# Mutations in a nanobody against a STAS-like domain-containing protein

The target is a STAS-like domain-containing protein from Gammaproteobacteria.

Target sequence: MDNCLISLPNEFQTLATRKTGNSARQKLLEHLSHSNKVTLDFGDSTISPSFADELIGILAKDMGFDNFKQQVRMINVSASSQAIIKHVLTQRLYSHVA

Starting nanobody, numbered sequentially along the chain: QVQLQESGGGLVQAGGSLRLSCTTSGLTSGIRVLSWFRQAPGEEREFVGAIYWSDGSTDYADSVKGRFTISRDNAKNTFYLQMNSLKTEDTAVYYCAALGNVNNRPNRVKFYWGQGTQVTVSS

Folding the sequences together gives this model.
């Protein structure tokens, strides 16, 4: 499999907690055992900073940002969710410099 | 060839302790996350905990927090899951898994799985 899709609002009860963010991240990692890329479909849903950090921030830090950009695609991301994701990525990528 | 091998599973009485080991090969410079999962019969595989290479931090599922501890021995490429105060609901096949670089593919990481080791907690 070269790519795999996770529909976040269809597969998880909430996009608002660290617990659910961790569950989503573990599912994404499991797909990386079979696929080179994973697509996350946000379905224009509202997400919390806690969820975004657990799913995206931690993942990007652990994969390395270049690998994250290459292997994780995000679609149907509302403008408000894009801002939250940018914030959590910035925090994780610059946490050691600041 | 990336390989992960669990050992140390077995039968233990409730309240007892057990230490699992995960020996890695083929990932000598590329492990980013080492995780433990478990799967009971008829259930989906669930996250138990992880140790993160970048800062050495750990994370645990609520059901095991305070009872299980993940540690590593970098000199031997071995990771441990120390399981204390075991309960019958901890009975499962335990898997180690790792996020690491694909040595023959530039700028890629993959999630690798071990074979699993059975842990049985009797009352």
């Amino acid at each position: 499999m070269d790519n795999c899709l996770i529909s976040l609002p269809n597969e998880f009860q909430t996009l608002a907690t660290r617990k659910t963010g961790n569950s989503a991240r573990q599912k994404l990692l499991e797909h990386l055992s079979h696929s080179n890329k994973v697509t996350l479909d946000f379905g224009d849903s509202t997400i919390s900073p806690s969820f975004a950090d657990e799913l995206i921030g931690i993942l990007a830090k652990d994969m390395g940002f270049d690998n994250f950009k290459q292997q994780v695609r995000m679609i149907n991301v509302s403008a408000s969710s894009q801002a939250i994701i940018k914030h959590v990525l910035t925090q994780r990528l610059y946490s050691h410099v600041a | 060839q990336v390989q992960l091998q669990e050992s140390g599973g077995g039968l233990v009485q409730a309240g007892g302790s057990l230490r699992l080991s995960c020996t890695t090969s083929g990932l000598t410079s590329g492990i980013r996350v080492l995780s433990w999962f478990r799967q009971a019969p008829g259930e989906e595989r669930e996250f138990v905990g992880a140790i993160y290479w970048s800062d050495g931090s750990t994370d645990y599922a609520d059901s095991v927090k305070g009872r299980f501890t993940i540690s590593r021995d970098n000199a031997k490429n071995t990771f441990y899951l120390q399981m204390n105060s075991l309960k019958t609901e901890d009975t499962a096949v335990y898997y180690c898994a790792a996020l690491g670089n694909v040595n023959n593919r530039p700028n890629r990481v993959k999630f690798y799985w071990g074979q699993g080791t059975q842990v049985t907690v009797s009352s």

All structures and binding effects are predictions from modelled interfaces, not measurements.

## D59A and V109I

If the binder takes on D59A and V109I, its engagement with the target will likely be impaired. In the parent sequence, D59 in CDR2 hydrogen-bonds to target N22, albeit near the like-charged E54. V109 in CDR3 rests against target M63, and its backbone bonds to Q71. Alanine forfeits the side-chain bond and isoleucine adds bulk, but the mutant cannot be placed reliably, so the cause remains open.

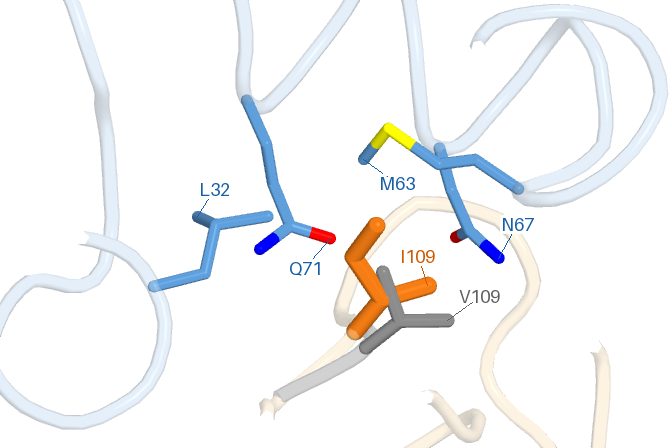
V109I overlaid on the parent pose beside target M63, N67 and Q71, with the old side chain gray, the new one orange and target residues blue. Each close-up shows one of several predicted models, with close polar atoms joined by dashes; the text follows the consensus of the predictions, so the two can differ.

## R32K and N107R

R32K with N107R is expected to lower affinity for the target. The binder's R32, in CDR1, hydrogen-bonds to the backbone of target D62 and M63, while N107 in CDR3 only grazes target N67, Q70 and Q71. Lysine keeps the charge but may not reproduce arginine's bonding geometry. No dependable pose emerges to test that inference.

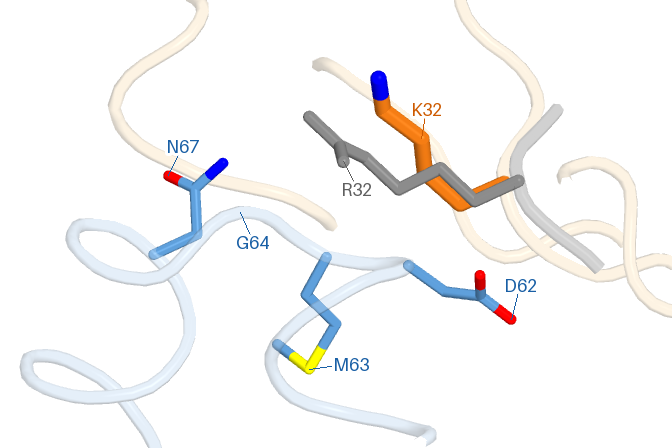
R32K beside target D62, M63 and G64.

## R32K and D55F

For R32K with D55F, the prediction is weaker binding than the parent sequence. D55 in CDR2 forms a salt bridge with target K61, which phenylalanine cannot make. The mutant's placement is uncertain, and although R32K has now appeared in both this setback and the last, neither isolates it.

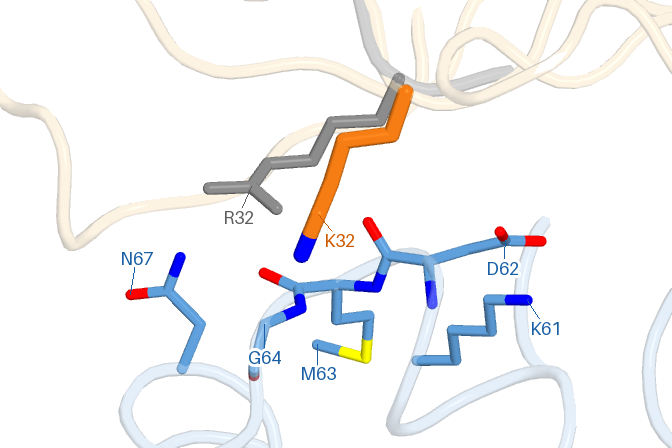
R32K overlaid on the parent pose near target K61, D62 and M63.

## L99H and V109N

After L99H and V109N, the predicted affinity is lower. L99 in CDR3 lies against target L29, D62 and M63, and V109 also covers M63. The model settles on no clear arrangement, but putting polar groups on this largely hydrophobic patch plausibly costs favorable packing.

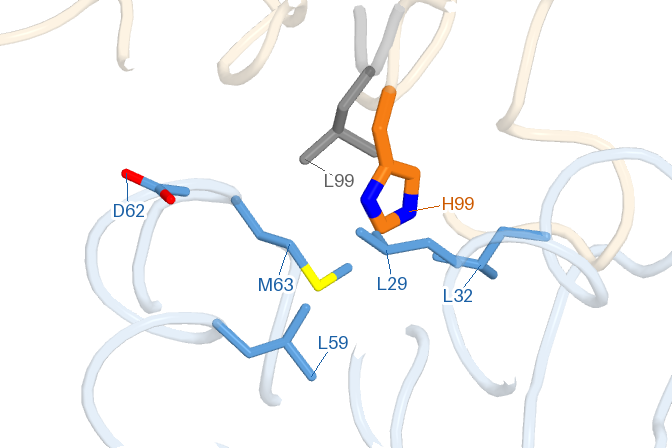
L99H overlaid on the parent pose near target L29, D62 and M63.

## S54T and F111Y

With S54T and F111Y, the binder is predicted to hold the target less firmly. Its S54, in CDR2, merely brushes target K61 and D62. F111 in CDR3 sits against target L29, L32 and S33 and shares a backbone hydrogen bond with L32. Tyrosine's hydroxyl may be awkward beside the leucines, though the mutant's binding mode is unresolved and threonine could also contribute.

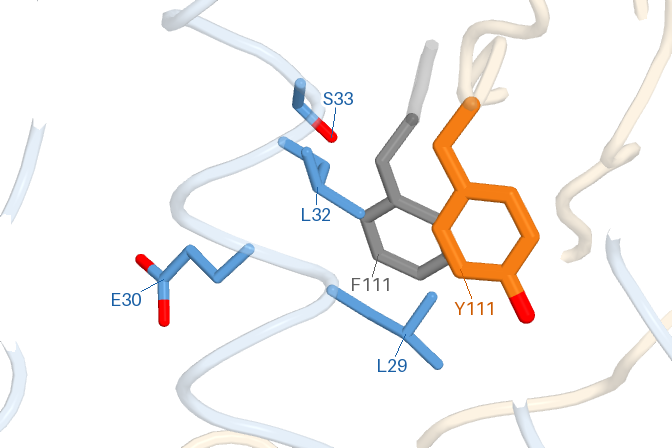
F111Y beside target L29, L32 and S33.

## P106Y and F111L

Adopting P106Y and F111L will likely impair engagement. P106 has no persistent contact with the target, but proline may constrain the shape of CDR3. Leucine at 111 offers the target's helix a smaller hydrophobic surface. Without a trustworthy pose, loop effects and packing effects cannot be separated.

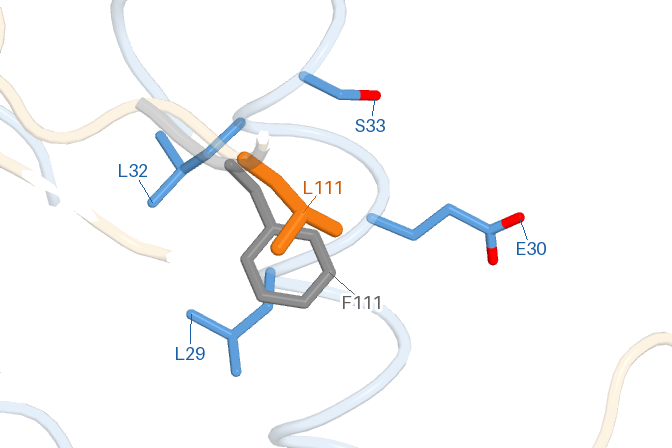
F111L overlaid on the parent pose beside target L29, L32 and S33.

## R32N and Y52R

R32N with Y52R is expected to raise affinity greatly. Y52 in CDR2 hydrogen-bonds to target R25 and leans on D62, whereas the arginine replacing it forms a salt bridge with D62. The shorter N32 retains a hydrogen bond to the D62 backbone. The pair thus engages both the charge and the main chain of one target residue, which may explain the gain. Both mutations enter the parent sequence.

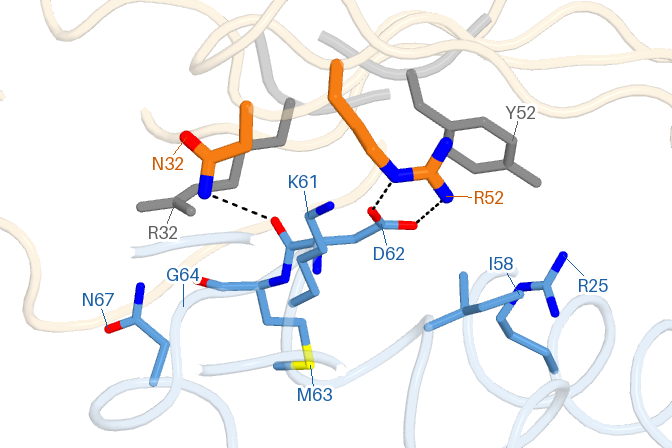
R32N and Y52R near target R25, D62 and M63.

## N107Q and R108T

For N107Q with R108T, predicted binding is essentially unchanged. Q107 skims target N67 and Q70, as the asparagine does. T108 keeps arginine's contact with target Q71 but loses the hydrogen bond and packing with N36, suggesting that the N36 interaction is dispensable here. Neither CDR3 mutation is retained.

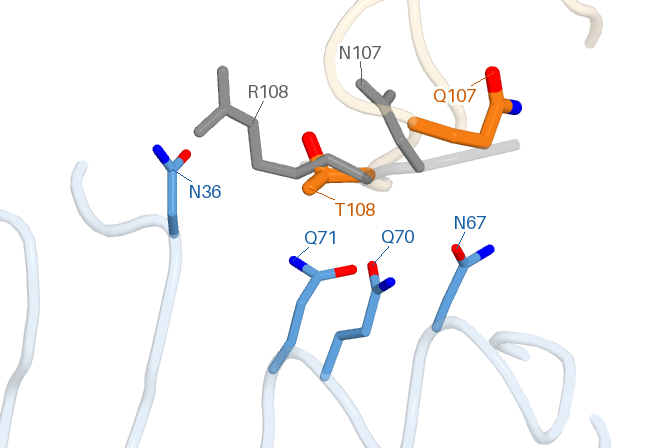
N107Q and R108T near target N36, N67, Q70 and Q71.

## N32I and S54R

After N32I and S54R, the computed affinity is much lower. Isoleucine has no side-chain donor, and the bond from binder position 32 to the target's D62 backbone gives way to a glancing contact. Position 54 makes no lasting contact as serine or arginine, and the binder's R108 loses its packing on target Q71. The missing hydrogen bond is a plausible cause, though not an isolated one.

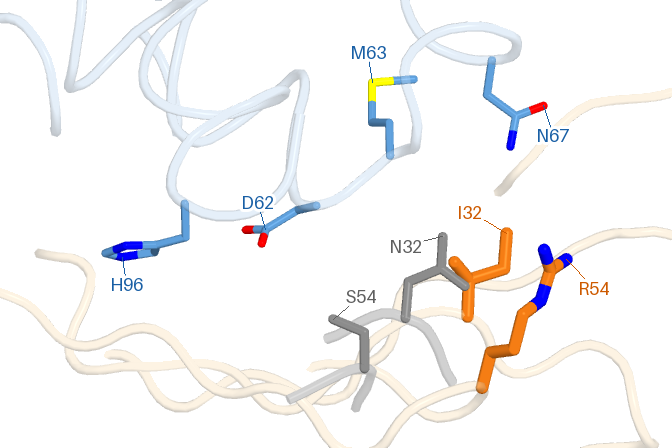
N32I and S54R with target D62, M63 and N67.

## R52E and L99I

With R52E and L99I, the modelled binder holds the target far less firmly. Glutamate replaces the salt-bridge partner of target D62 with a like charge, and isoleucine moves the branch of a side chain that fits against target D62 and M63. Repulsion is a reasonable inference, but the mutant has no reliable placement to confirm it.

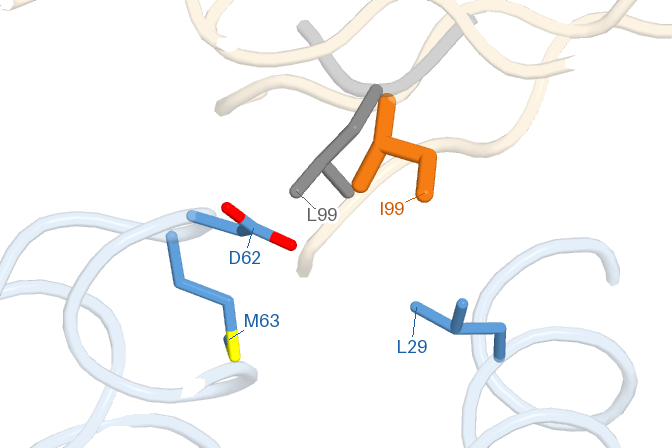
L99I overlaid on the parent pose near target L29, D62 and M63.

## R52Y and K110R

If the binder takes on R52Y and K110R, engagement will likely be severely impaired. The restored tyrosine cannot form a salt bridge with target D62, while the conservative change in CDR3 affects a lysine that scarcely reaches target L32 and S33. Although the pose is uncertain, the result suggests that N32 without R52 does not sustain the earlier gain.

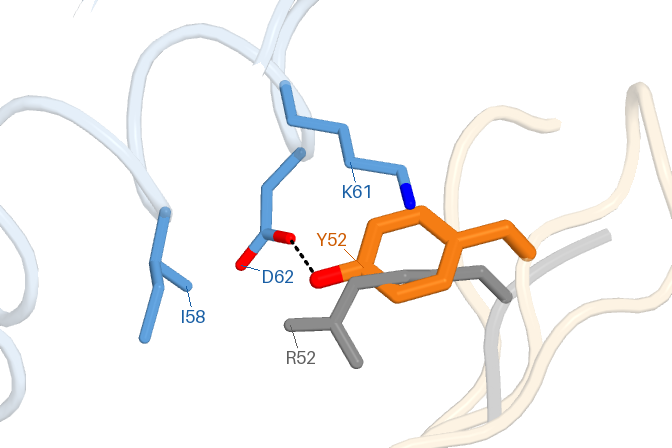
R52Y beside target I58, K61 and D62.

## L99F and R108S

L99F with R108S is expected to lower affinity sharply. Phenylalanine may be too bulky for leucine's place against target D62 and M63, and serine is probably too short to span target N36 and Q71. No convincing complex is obtained. The earlier tolerance of T108 casts some suspicion on F99, but serine need not behave like threonine.

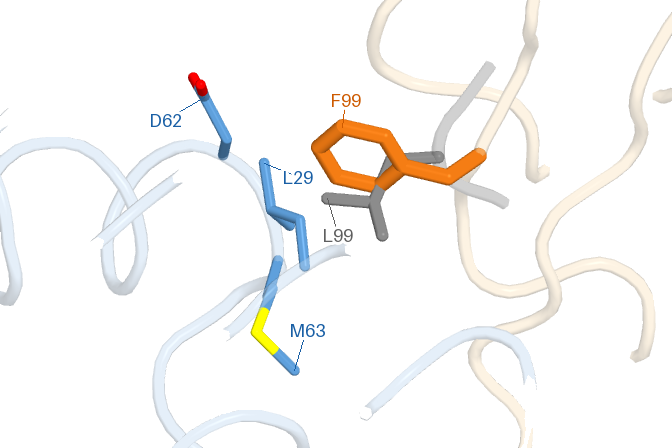
L99F beside target L29, D62 and M63.

## R108S and F111L

For R108S with F111L, the prediction is much weaker binding. The binder shifts on the target: S108 leaves N36 and Q71 and only just reaches Q26, and L111 keeps L29 and L32 but loses S33. Binder residues L99 and V109 both come away from target M63. Shrinking both CDR3 side chains may leave the loop poorly anchored.

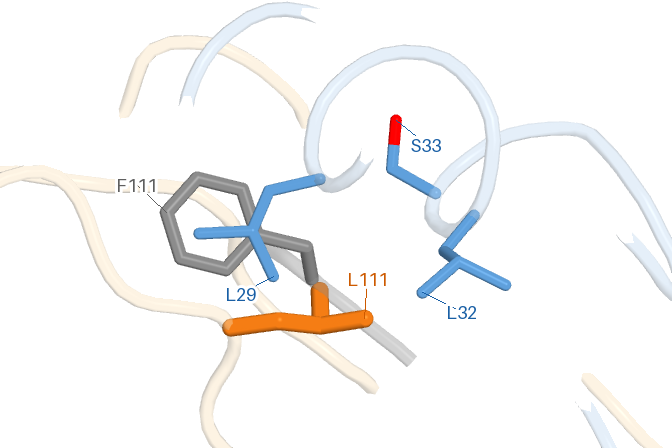
F111L beside target L29, L32 and S33.

## R108Q and V109T

After R108Q and V109T, the predicted affinity is far lower. Glutamine shortens and neutralizes the side chain that reaches target N36 and Q71. Threonine keeps valine's shape but introduces a hydroxyl where V109 meets target M63 and N67. The mutant's position is ill defined, yet the loss is consistent, like that with V109N, with a preference for a nonpolar residue at 109.

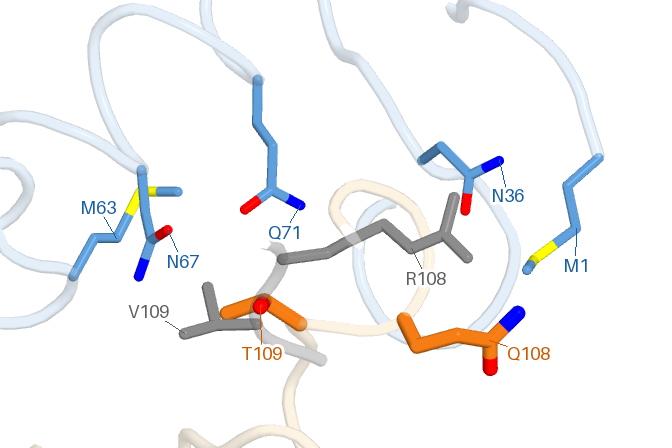
R108Q and V109T overlaid on the parent pose near target N36, M63, N67 and Q71.

## R52S and K110E

With R52S and K110E, the binder is expected to grip the target much more loosely. Serine cannot supply the salt bridge to target D62, and glutamate reverses a charge at the margin of target L32 and S33. The model finds no secure placement. Every replacement of R52 accompanies a large loss, although each comes with another mutation.

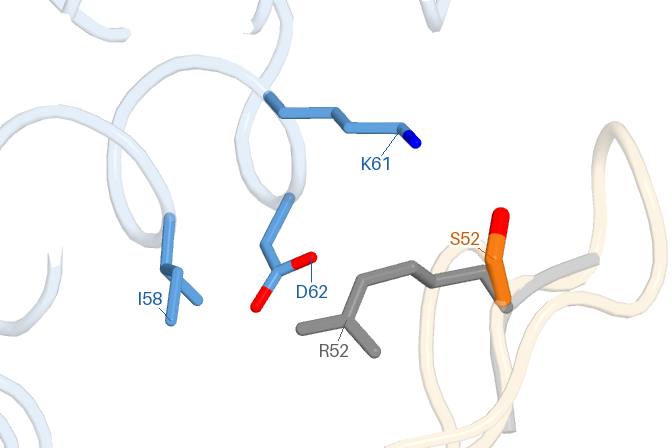
R52S overlaid on the parent pose beside target I58, K61 and D62.

## W53M and F111L

Adopting W53M and F111L will likely enhance engagement. Position 53 in CDR2 has no consistent target contact as either residue. L111 gives up phenylalanine's packing on target L32 and S33, but stays against L29 and makes a backbone hydrogen bond with L32. These contacts do not clearly explain the gain. Because F111L also occurs in weaker mutants, its effect may depend on its partners, or M53 may help indirectly. Both mutations are carried forward.

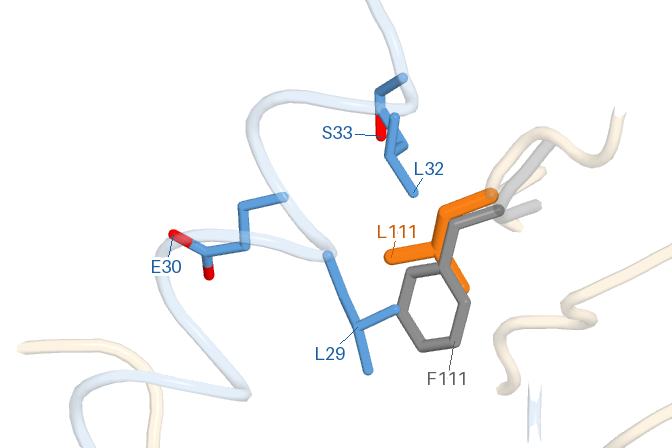
F111L beside target L29, E30, L32 and S33.

## The resulting design

The best design carries R32N, Y52R, W53M and F111L. It is predicted to bind far better than the starting nanobody, with moderate confidence in the modelled interface.

Final sequence: QVQLQESGGGLVQAGGSLRLSCTTSGLTSGINVLSWFRQAPGEEREFVGAIRMSDGSTDYADSVKGRFTISRDNAKNTFYLQMNSLKTEDTAVYYCAALGNVNNRPNRVKLYWGQGTQVTVSS

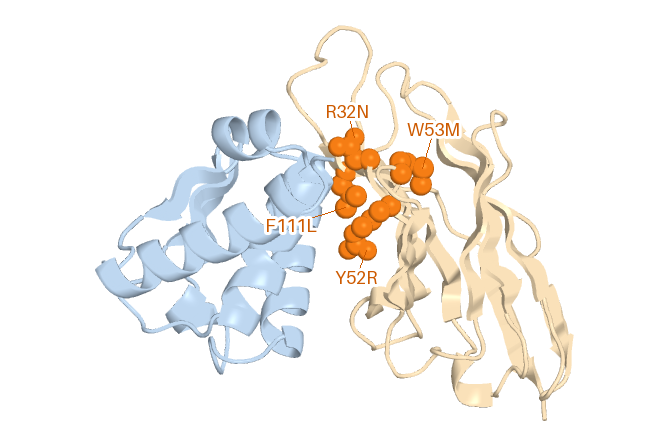
The final complex, with the target pale blue, the binder pale orange and the mutated side chains as orange spheres.

## What the target asks of a binder

The predictions favor a binder organized around target D62 and M63. Arginine at binder position 52 pairs with D62, despite lying near the target's R25, and asparagine at 32 hydrogen-bonds to the backbone of D62 and M63. Binder V33 also packs against D62, and the acidic D55 complements target K61.

In CDR3, the favored residues are aliphatic: leucine at 99 against target L29, D62 and M63, valine at 109 against M63 and N67, and leucine at 111 against L29, with backbone bonds from 109 to Q71 and from 111 to L32. R108 reaches target N36 and Q71, though threonine is tolerated alongside Q107. From the framework, F47 and W113 contact target Q26 and S33, respectively.

The predictions argue against removing or reversing the charge at 52, placing a hydrophobic residue at 32, making 99 or 109 polar or otherwise reshaping them, and shortening 108 to serine. Since every mutant carries a pair of mutations, these preferences remain inferences from combinations.